Tuning a nanobody against a bacterial monooxygenase

A phenylalanine sits on a helix of the antibiotic biosynthesis monooxygenase from Pseudoroseomonas, an oily ring with charged residues for neighbours. That protein, or possibly one domain of it, was the target for a nanobody altered one substitution at a time. All structures and binding outcomes here came from computer predictions, and none was measured.

The target sequence: MLHVIAEFTARPGQEEALRQALEEVLAPTRAEDGCHEYTLLGDAARPGHLILRETWRDDAALDAHFGQPHMKRLIARFDALLAAPPAIHRLRELG

The starting nanobody: QVQLVESGGGLVQAGGSLRLSCAASGRTLITAVMAWFRQAPGKEREFVAAVFRDGDTDYADSVKGRFTISRDNAKNTVFLQMNSLKPEDTAVYYCAASVLPDFPRKSDFLQYWGQGTQVTVSS

Predicted starting complex, target first:
Amino acid sequence: MLHVIAEFTARPGQEEALRQALEEVLAPTRAEDGCHEYTLLGDAARPGHLILRETWRDDAALDAHFGQPHMKRLIARFDALLAAPPAIHRLRELG
Amino acid sequence: QVQLVESGGGLVQAGGSLRLSCAASGRTLITAVMAWFRQAPGKEREFVAAVFRDGDTDYADSVKGRFTISRDNAKNTVFLQMNSLKPEDTAVYYCAASVLPDFPRKSDFLQYWGQGTQVTVSS
């Protein structure tokens, strides 16, 4: 199992647009081969700081995910929506 | 619309050096990685080098030790210092960039591309 935490920081004024853009990929991502969890979380203290909590079968499944049409469309919008590149952490369970 | 523009190509003798640069035109571009690719006539485009926003680098085995990639985040510019050039390095060199740090070696995942600059290394 590959665990992922992906963090997104919206440009000022783009918080709702970023949330909607990330919401649009939830259903198609959850339907991908090897996606076990894909959950959008909001930071309660910071409305423009959003987190995807994900679980994938392996690195290959996650790699294939970034090539999906819904993800390519999302990534093309990041320059307008994000204040900085996303922080994406590939993790293994230790406890 | 963001466009990458390469410069610094030209003709050089084997053993010589060239420095390529590439800058984004238009508005400020957020990038996690900037990269150089090259394409020789009749061959597929191949990865040369990448530099990440934090300064980490990745090089193709064929250029390791001879080429150095660097970036200036404030100017949104990437450079490729090419030393000890060989005729086999002759190609059109393309600048590329992505907002994601993943897959700098896979051209399909790089969002922004330049039009290329010719590098010719004579024997």

Residues are numbered sequentially along each chain, without an antibody numbering scheme. Each round changed the working design, meaning the best version so far, in one of its three binding loops, CDR1, CDR2 or CDR3. The starting nanobody could not be placed on the target with confidence.

The first round made I30L in the binder's CDR1, where Ile30 had no dependable contacts. The prediction placed the variant level with the working design, and it was not kept. Its position on the target was still uncertain. Leucine and isoleucine are equally large and similarly oily, so the swap probably changed little.

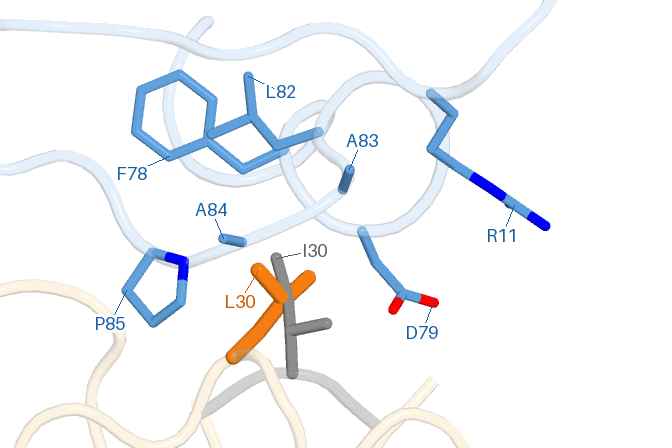
I30L near target Phe78, Asp79 and Pro85, with the old side chain in gray, the new one in orange and target residues in blue. The close-ups each come from a single predicted structure, whose polar contacts are dashed; some don't hold up in repeat predictions, and the text doesn't count them.

Next came A32F, also in CDR1, replacing an alanine whose partners were unknown. What it did, in the model, was reduce binding, and Ala32 stayed. No reliable pose emerged, though a ring in place of a methyl group may have needed more room than was available.

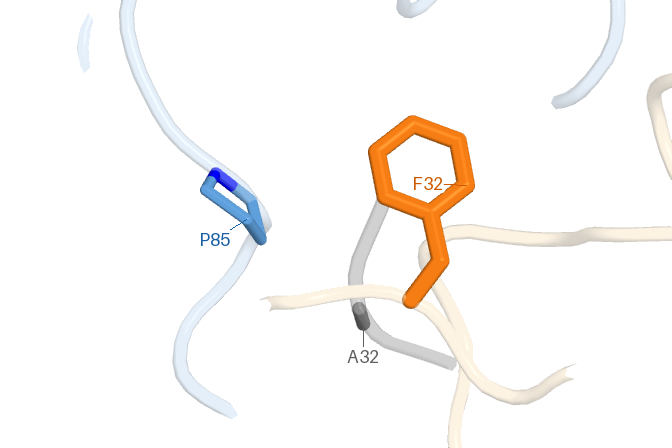
A32F with target Pro85.

Y112Q replaced a tyrosine at the end of CDR3 that had no established contact. The predicted interaction kept about the strength of the working design, so the tyrosine remained. Gln112 made no consistent contact with the target, suggesting that this position contributed little.

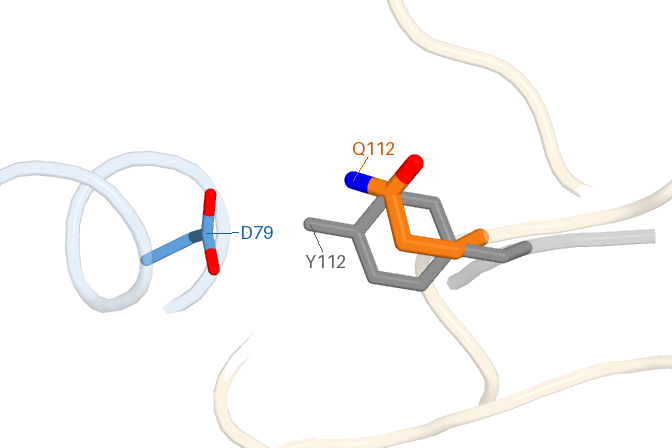
Y112Q with target Asp79.

In CDR2, R53Q took the positive charge from an arginine with no known partner. Computationally, it appeared to be neutral and was set aside. The binder remained unplaced, with no sign that this charge mattered.

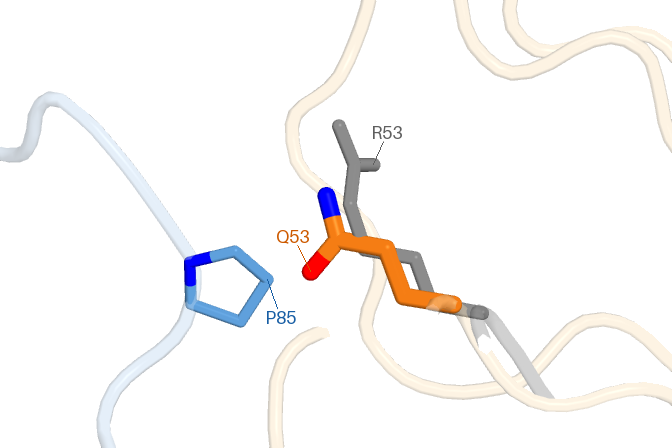
R53Q with target Pro85.

F109K turned a CDR3 phenylalanine, its contacts unresolved, into lysine. The change decreased the binder's predicted affinity and was dropped. There was no trustworthy pose to inspect, but a positive charge may have been a poor replacement for a hydrophobic ring.

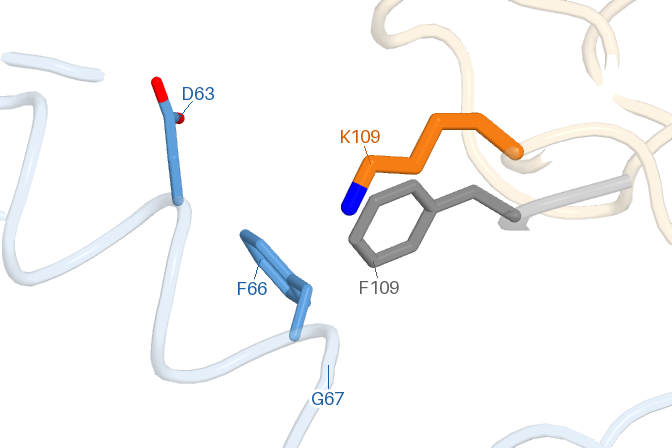
F109K alongside target Asp63, Phe66 and Gly67.

Another CDR3 ring without assigned contacts, Phe103, became glutamate in F103E. Carrying it, the nanobody was expected to be a weaker binder than the working design, and it was discarded. With the pose unsettled, either the added charge or the missing ring could have been responsible.

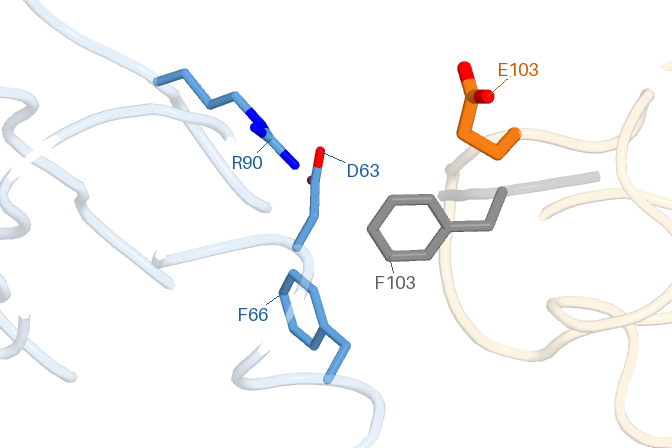
F103E alongside target Asp63, Phe66 and Arg90.

Next door, D102T replaced an aspartate that likewise had no clear partner. Modelling put it below the working design, so Asp102 stayed. The complex was again uncertain. Threonine is uncharged and branches close to the backbone, and the loop may have missed the acid or tolerated the branch poorly.

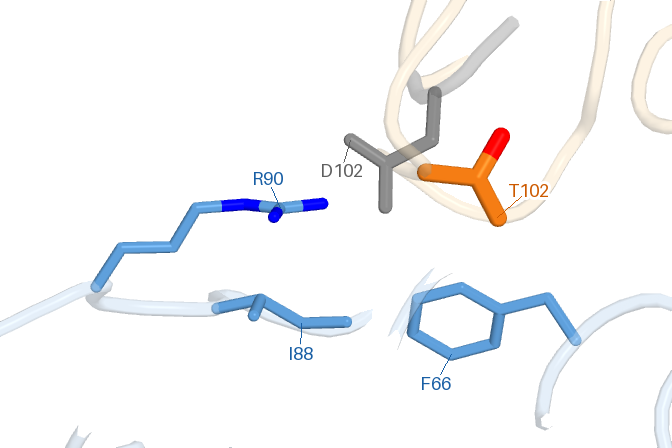
D102T with target Phe66, Ile88 and Arg90.

F103S returned to the unplaced Phe103 with a small polar side chain. It left predicted binding about as it was and was not adopted. Although no convincing pose appeared, the result suggested that the ring was dispensable and that glutamate's problem had been its charge.

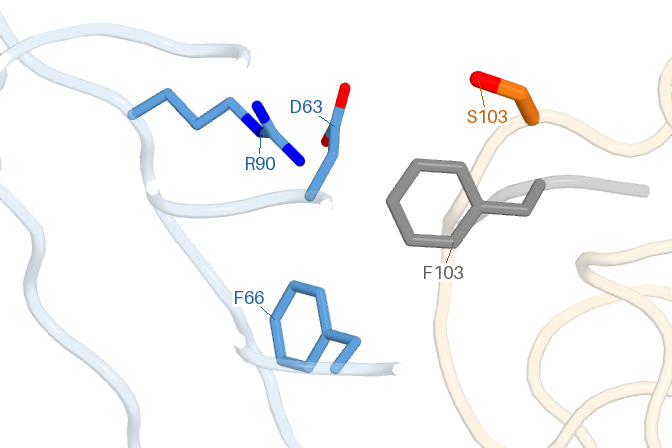
F103S near target Asp63, Phe66 and Arg90.

L100D put an acid into CDR3 in place of a leucine with undetermined contacts. The modelled interaction lost strength against the working design, and the leucine was retained. The binder's placement stayed doubtful. If this position faced an oily surface, a short charged side chain would have been costly to bury.

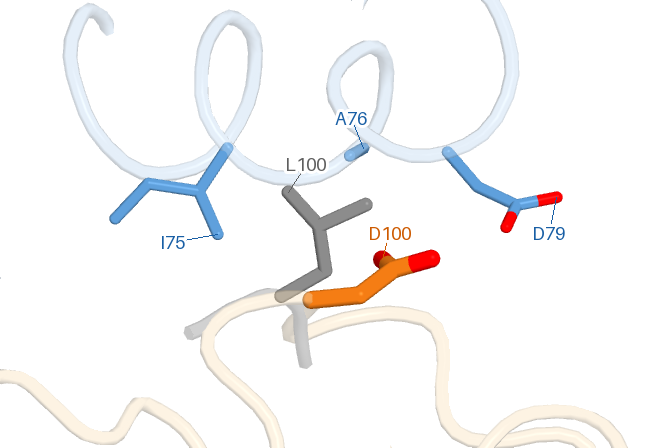
L100D with target Ile75, Ala76 and Asp79, the old binder overlaid on the new pose.

L100F gave the same leucine, still without known partners, an aromatic replacement. This appeared to compromise predicted binding and was rejected too. Neither variant had a dependable pose, but together they hinted that position 100 needed leucine's size or shape as well as its hydrophobicity.

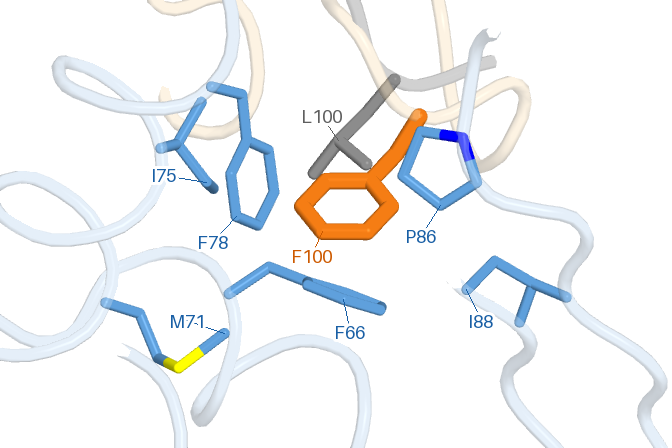
L100F among target Phe66, Ile75, Phe78 and Ile88.

Back in CDR1, A32W put the largest side chain at Ala32, whose contacts remained undefined. It lowered the computed affinity, and alanine stayed again. No firm pose resulted, but the losses with both phenylalanine and tryptophan pointed to limited space.

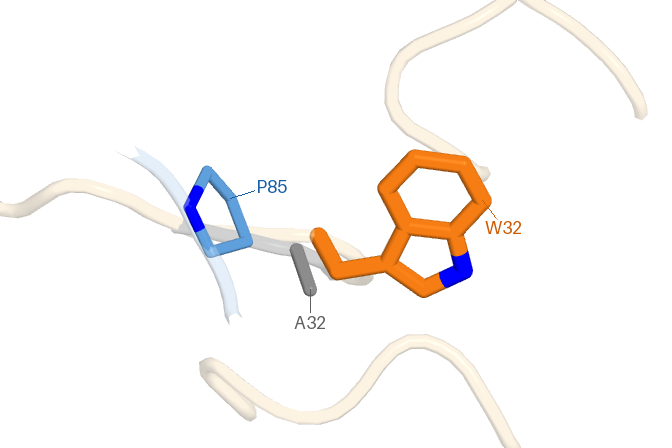
A32W with target Pro85.

I30H exchanged Ile30, still lacking an identified partner, for a polar ring. The variant was predicted to be a weaker binder and was not carried forward. Its placement was unclear. Since leucine had been tolerated, the position seemed to prefer an aliphatic side chain.

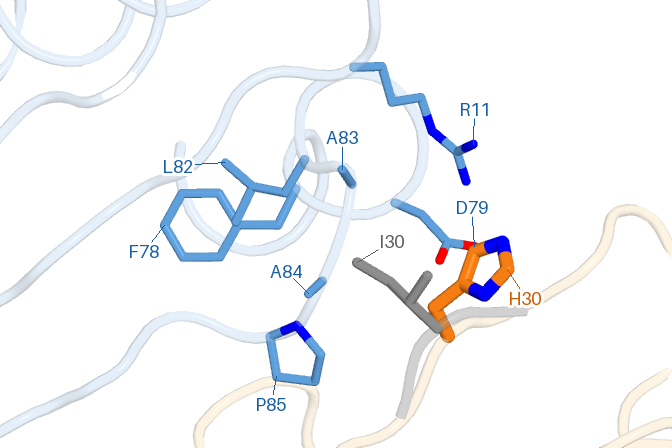
I30H near target Arg11, Phe78, Asp79 and Pro85.

F103L swapped the ring of Phe103, with its contacts still unknown, for a smaller hydrophobic group. The calculation rated it level with the working design, which stayed unchanged. The pose was unresolved, but leucine and serine faring alike suggested that oiliness counted for little here.

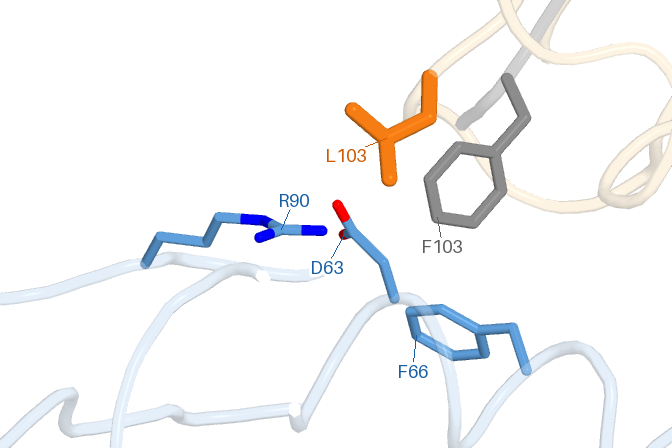
F103L with target Asp63, Phe66 and Arg90.

F109Q tried a neutral amide at Phe109, which had no settled contacts either. Its modelled effect was to leave binding much as it was, and it was passed over. Gln109 only grazed the target's Asp63 and Phe66. The ring was apparently replaceable, so lysine's earlier loss may have come from its charge or length.

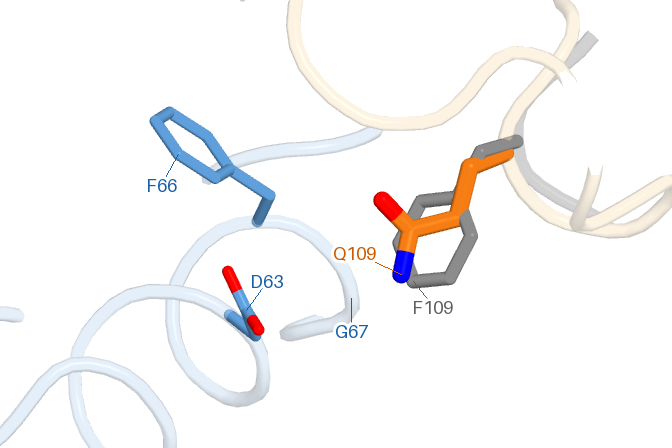
F109Q beside target Asp63, Phe66 and Gly67.

D102E lengthened Asp102, so far without a definite partner, by one methylene group. The predicted interaction gained strength, and the variant became the working design.

There was now a pose to read. The binder's Glu102 packed against target Phe66 and formed a salt bridge with Arg90, on a strand of the target. The extra carbon probably let the side chain lie against the ring while its acid reached the arginine. That would fit all three residues seen here: aspartate had the charge but less reach, and threonine had neither.

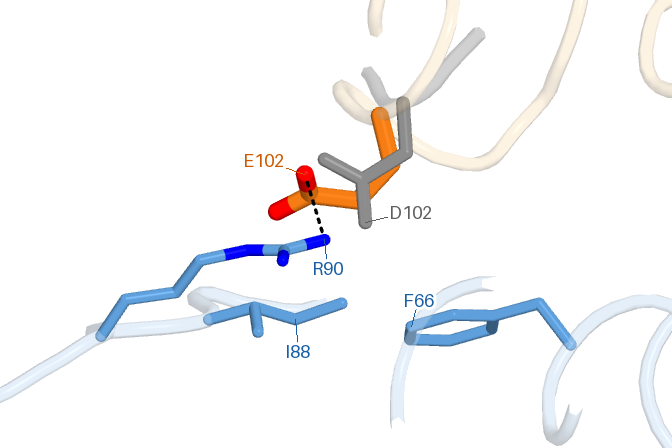
D102E with target Phe66, Ile88 and Arg90.

With Glu102 in place, the binder's Phe103 rested against target Asp63 and Phe66, and F103N replaced it with a small amide. The substitution appeared to boost predicted binding and was carried forward.

Asn103 merely brushed Asp63. Elsewhere, the binder's Phe109 lost its packing on target Gly67, and its Gln111 lost a hydrogen bond to the backbone of target Ile75. These contacts did not explain the gain. A small polar residue may have suited the loop better, although serine had made no difference in the earlier background. The nearness of Asp63 did suggest that glutamate at 103 had suffered from charge repulsion.

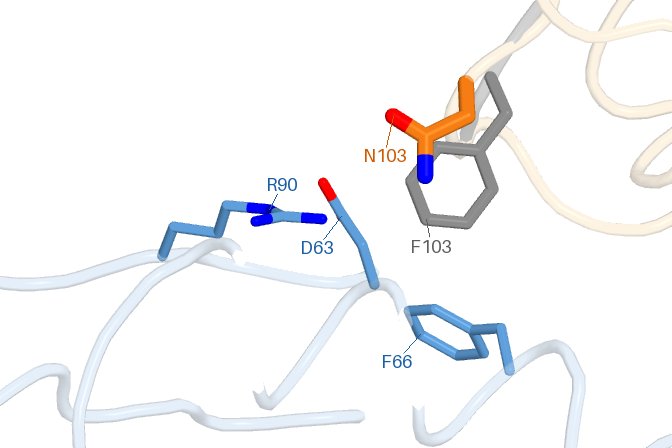
F103N beside target Asp63, Phe66 and Arg90.

F109I came next, at a position where the binder's phenylalanine packed against target Phe66. It greatly increased the predicted affinity and joined D102E and F103N in the working design.

Ile109 also packed on Phe66, and the new contacts appeared around it. The binder's Pro101 settled onto target Pro86, while its Ser107 packed on Phe66 and hydrogen bonded to the backbone of Asp63. A compact, branched side chain probably kept the hydrophobic contact while letting CDR3 sit closer than the ring had allowed. Lysine and glutamine would not have offered that oily shape, though both had been tested before the other two substitutions were present.

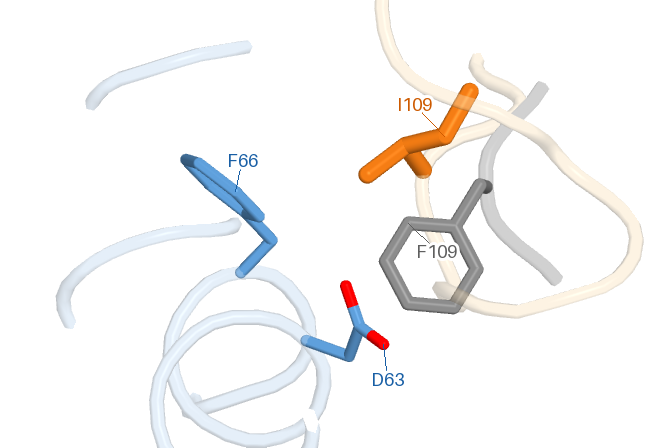
F109I with target Asp63 and Phe66.

In CDR1, the binder's Arg27 formed a salt bridge with target Asp79, and R27Y replaced it with tyrosine. Carrying this substitution, the nanobody was predicted to bind more weakly than the working design, so the arginine stayed.

Tyr27 packed on Asp79, which also gained hydrogen bonds from the binder's Thr28 and the backbone of Leu29. However, the salt bridge was gone, as was the packing of binder Ile30 on Asp79. So were the hydrogen bonds from Ser107 and Gln111 to the target backbone, the latter having returned in the working design. The charge pair probably helped position the whole binder, and the new local contacts did not appear to compensate.

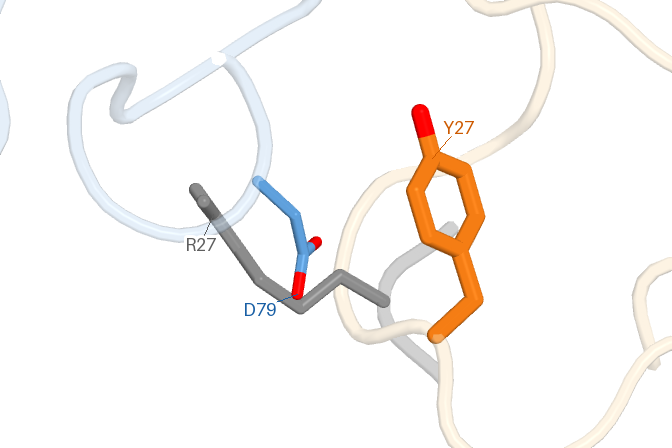
R27Y with target Asp79, the old binder superimposed on the new pose.

N103M put a long, flexible methionine at Asn103, which by then had no persistent target contact. The prediction placed it below the working design, and asparagine was kept.

Met103 found no lasting partner either. Meanwhile the binder's Glu102 lost its packing on target Ile88, and Ser107 lost its hydrogen bond to the Asp63 backbone. Position 103 therefore seemed to act indirectly, perhaps through the shape of CDR3. Asparagine had beaten both phenylalanine and methionine, but the earlier tie between serine, leucine and phenylalanine argued against a simple rule of size or polarity.

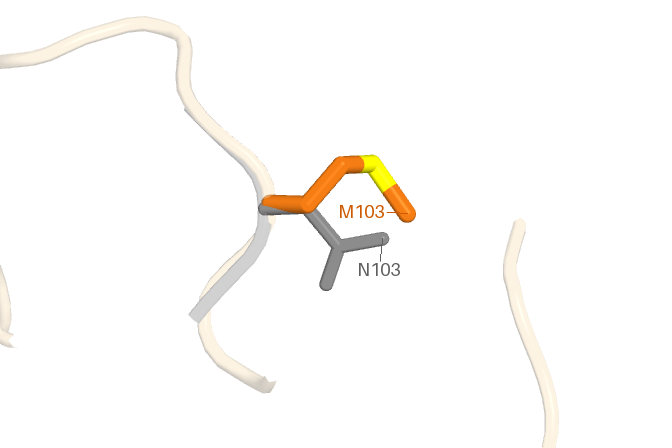
N103M, with no target residue near enough to be drawn.

The best design overall carried D102E, F103N and F109I, all in CDR3. It was predicted to bind far better than the starting nanobody, although confidence in its modelled interface was only moderate.

Its sequence: QVQLVESGGGLVQAGGSLRLSCAASGRTLITAVMAWFRQAPGKEREFVAAVFRDGDTDYADSVKGRFTISRDNAKNTVFLQMNSLKPEDTAVYYCAASVLPENPRKSDILQYWGQGTQVTVSS

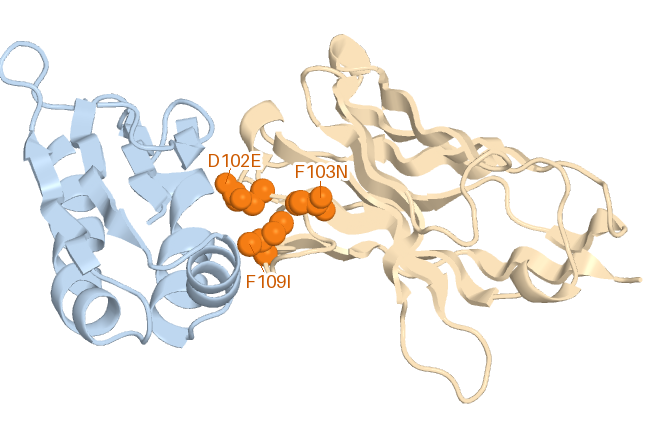
The final complex, with the target in pale blue, the binder in pale orange and the side chains that differ from the start as orange spheres.

What the predictions favored was a snug hydrophobic fit around target Phe66, which was touched by the binder's Leu100, Glu102, Ser107 and Ile109. Isoleucine was preferred at 109 and leucine at 100, where it also met target Ile75 and Phe78. The binder's Val99 extended the patch over Phe78 and Pro85, and its Pro101 covered Pro86 and Ile88. In CDR1, a small alanine at 32 suited target Pro85, and an aliphatic residue at 30 lay against Asp79.

Around that patch, the models favored opposite charges with enough reach: binder Glu102 for target Arg90, despite the like charge of nearby Asp63, and binder Arg27 for target Asp79. The binder's Asp108 paired with target Lys72, and its Ser107 and Gln111 hydrogen bonded to the target backbone, though none of these three was varied. Asparagine was the favored choice at 103, without a steady contact of its own.

The predictions disfavored aromatic rings at binder positions 27, 32 and 100, histidine at 30, acids at 100 and 103, threonine at 102, methionine at 103 and lysine at 109. Many of those comparisons came before there was a reliable pose and deserve extra caution. Where the modelled binding did improve, it came from a little more reach at 102 and less bulk at 103 and 109.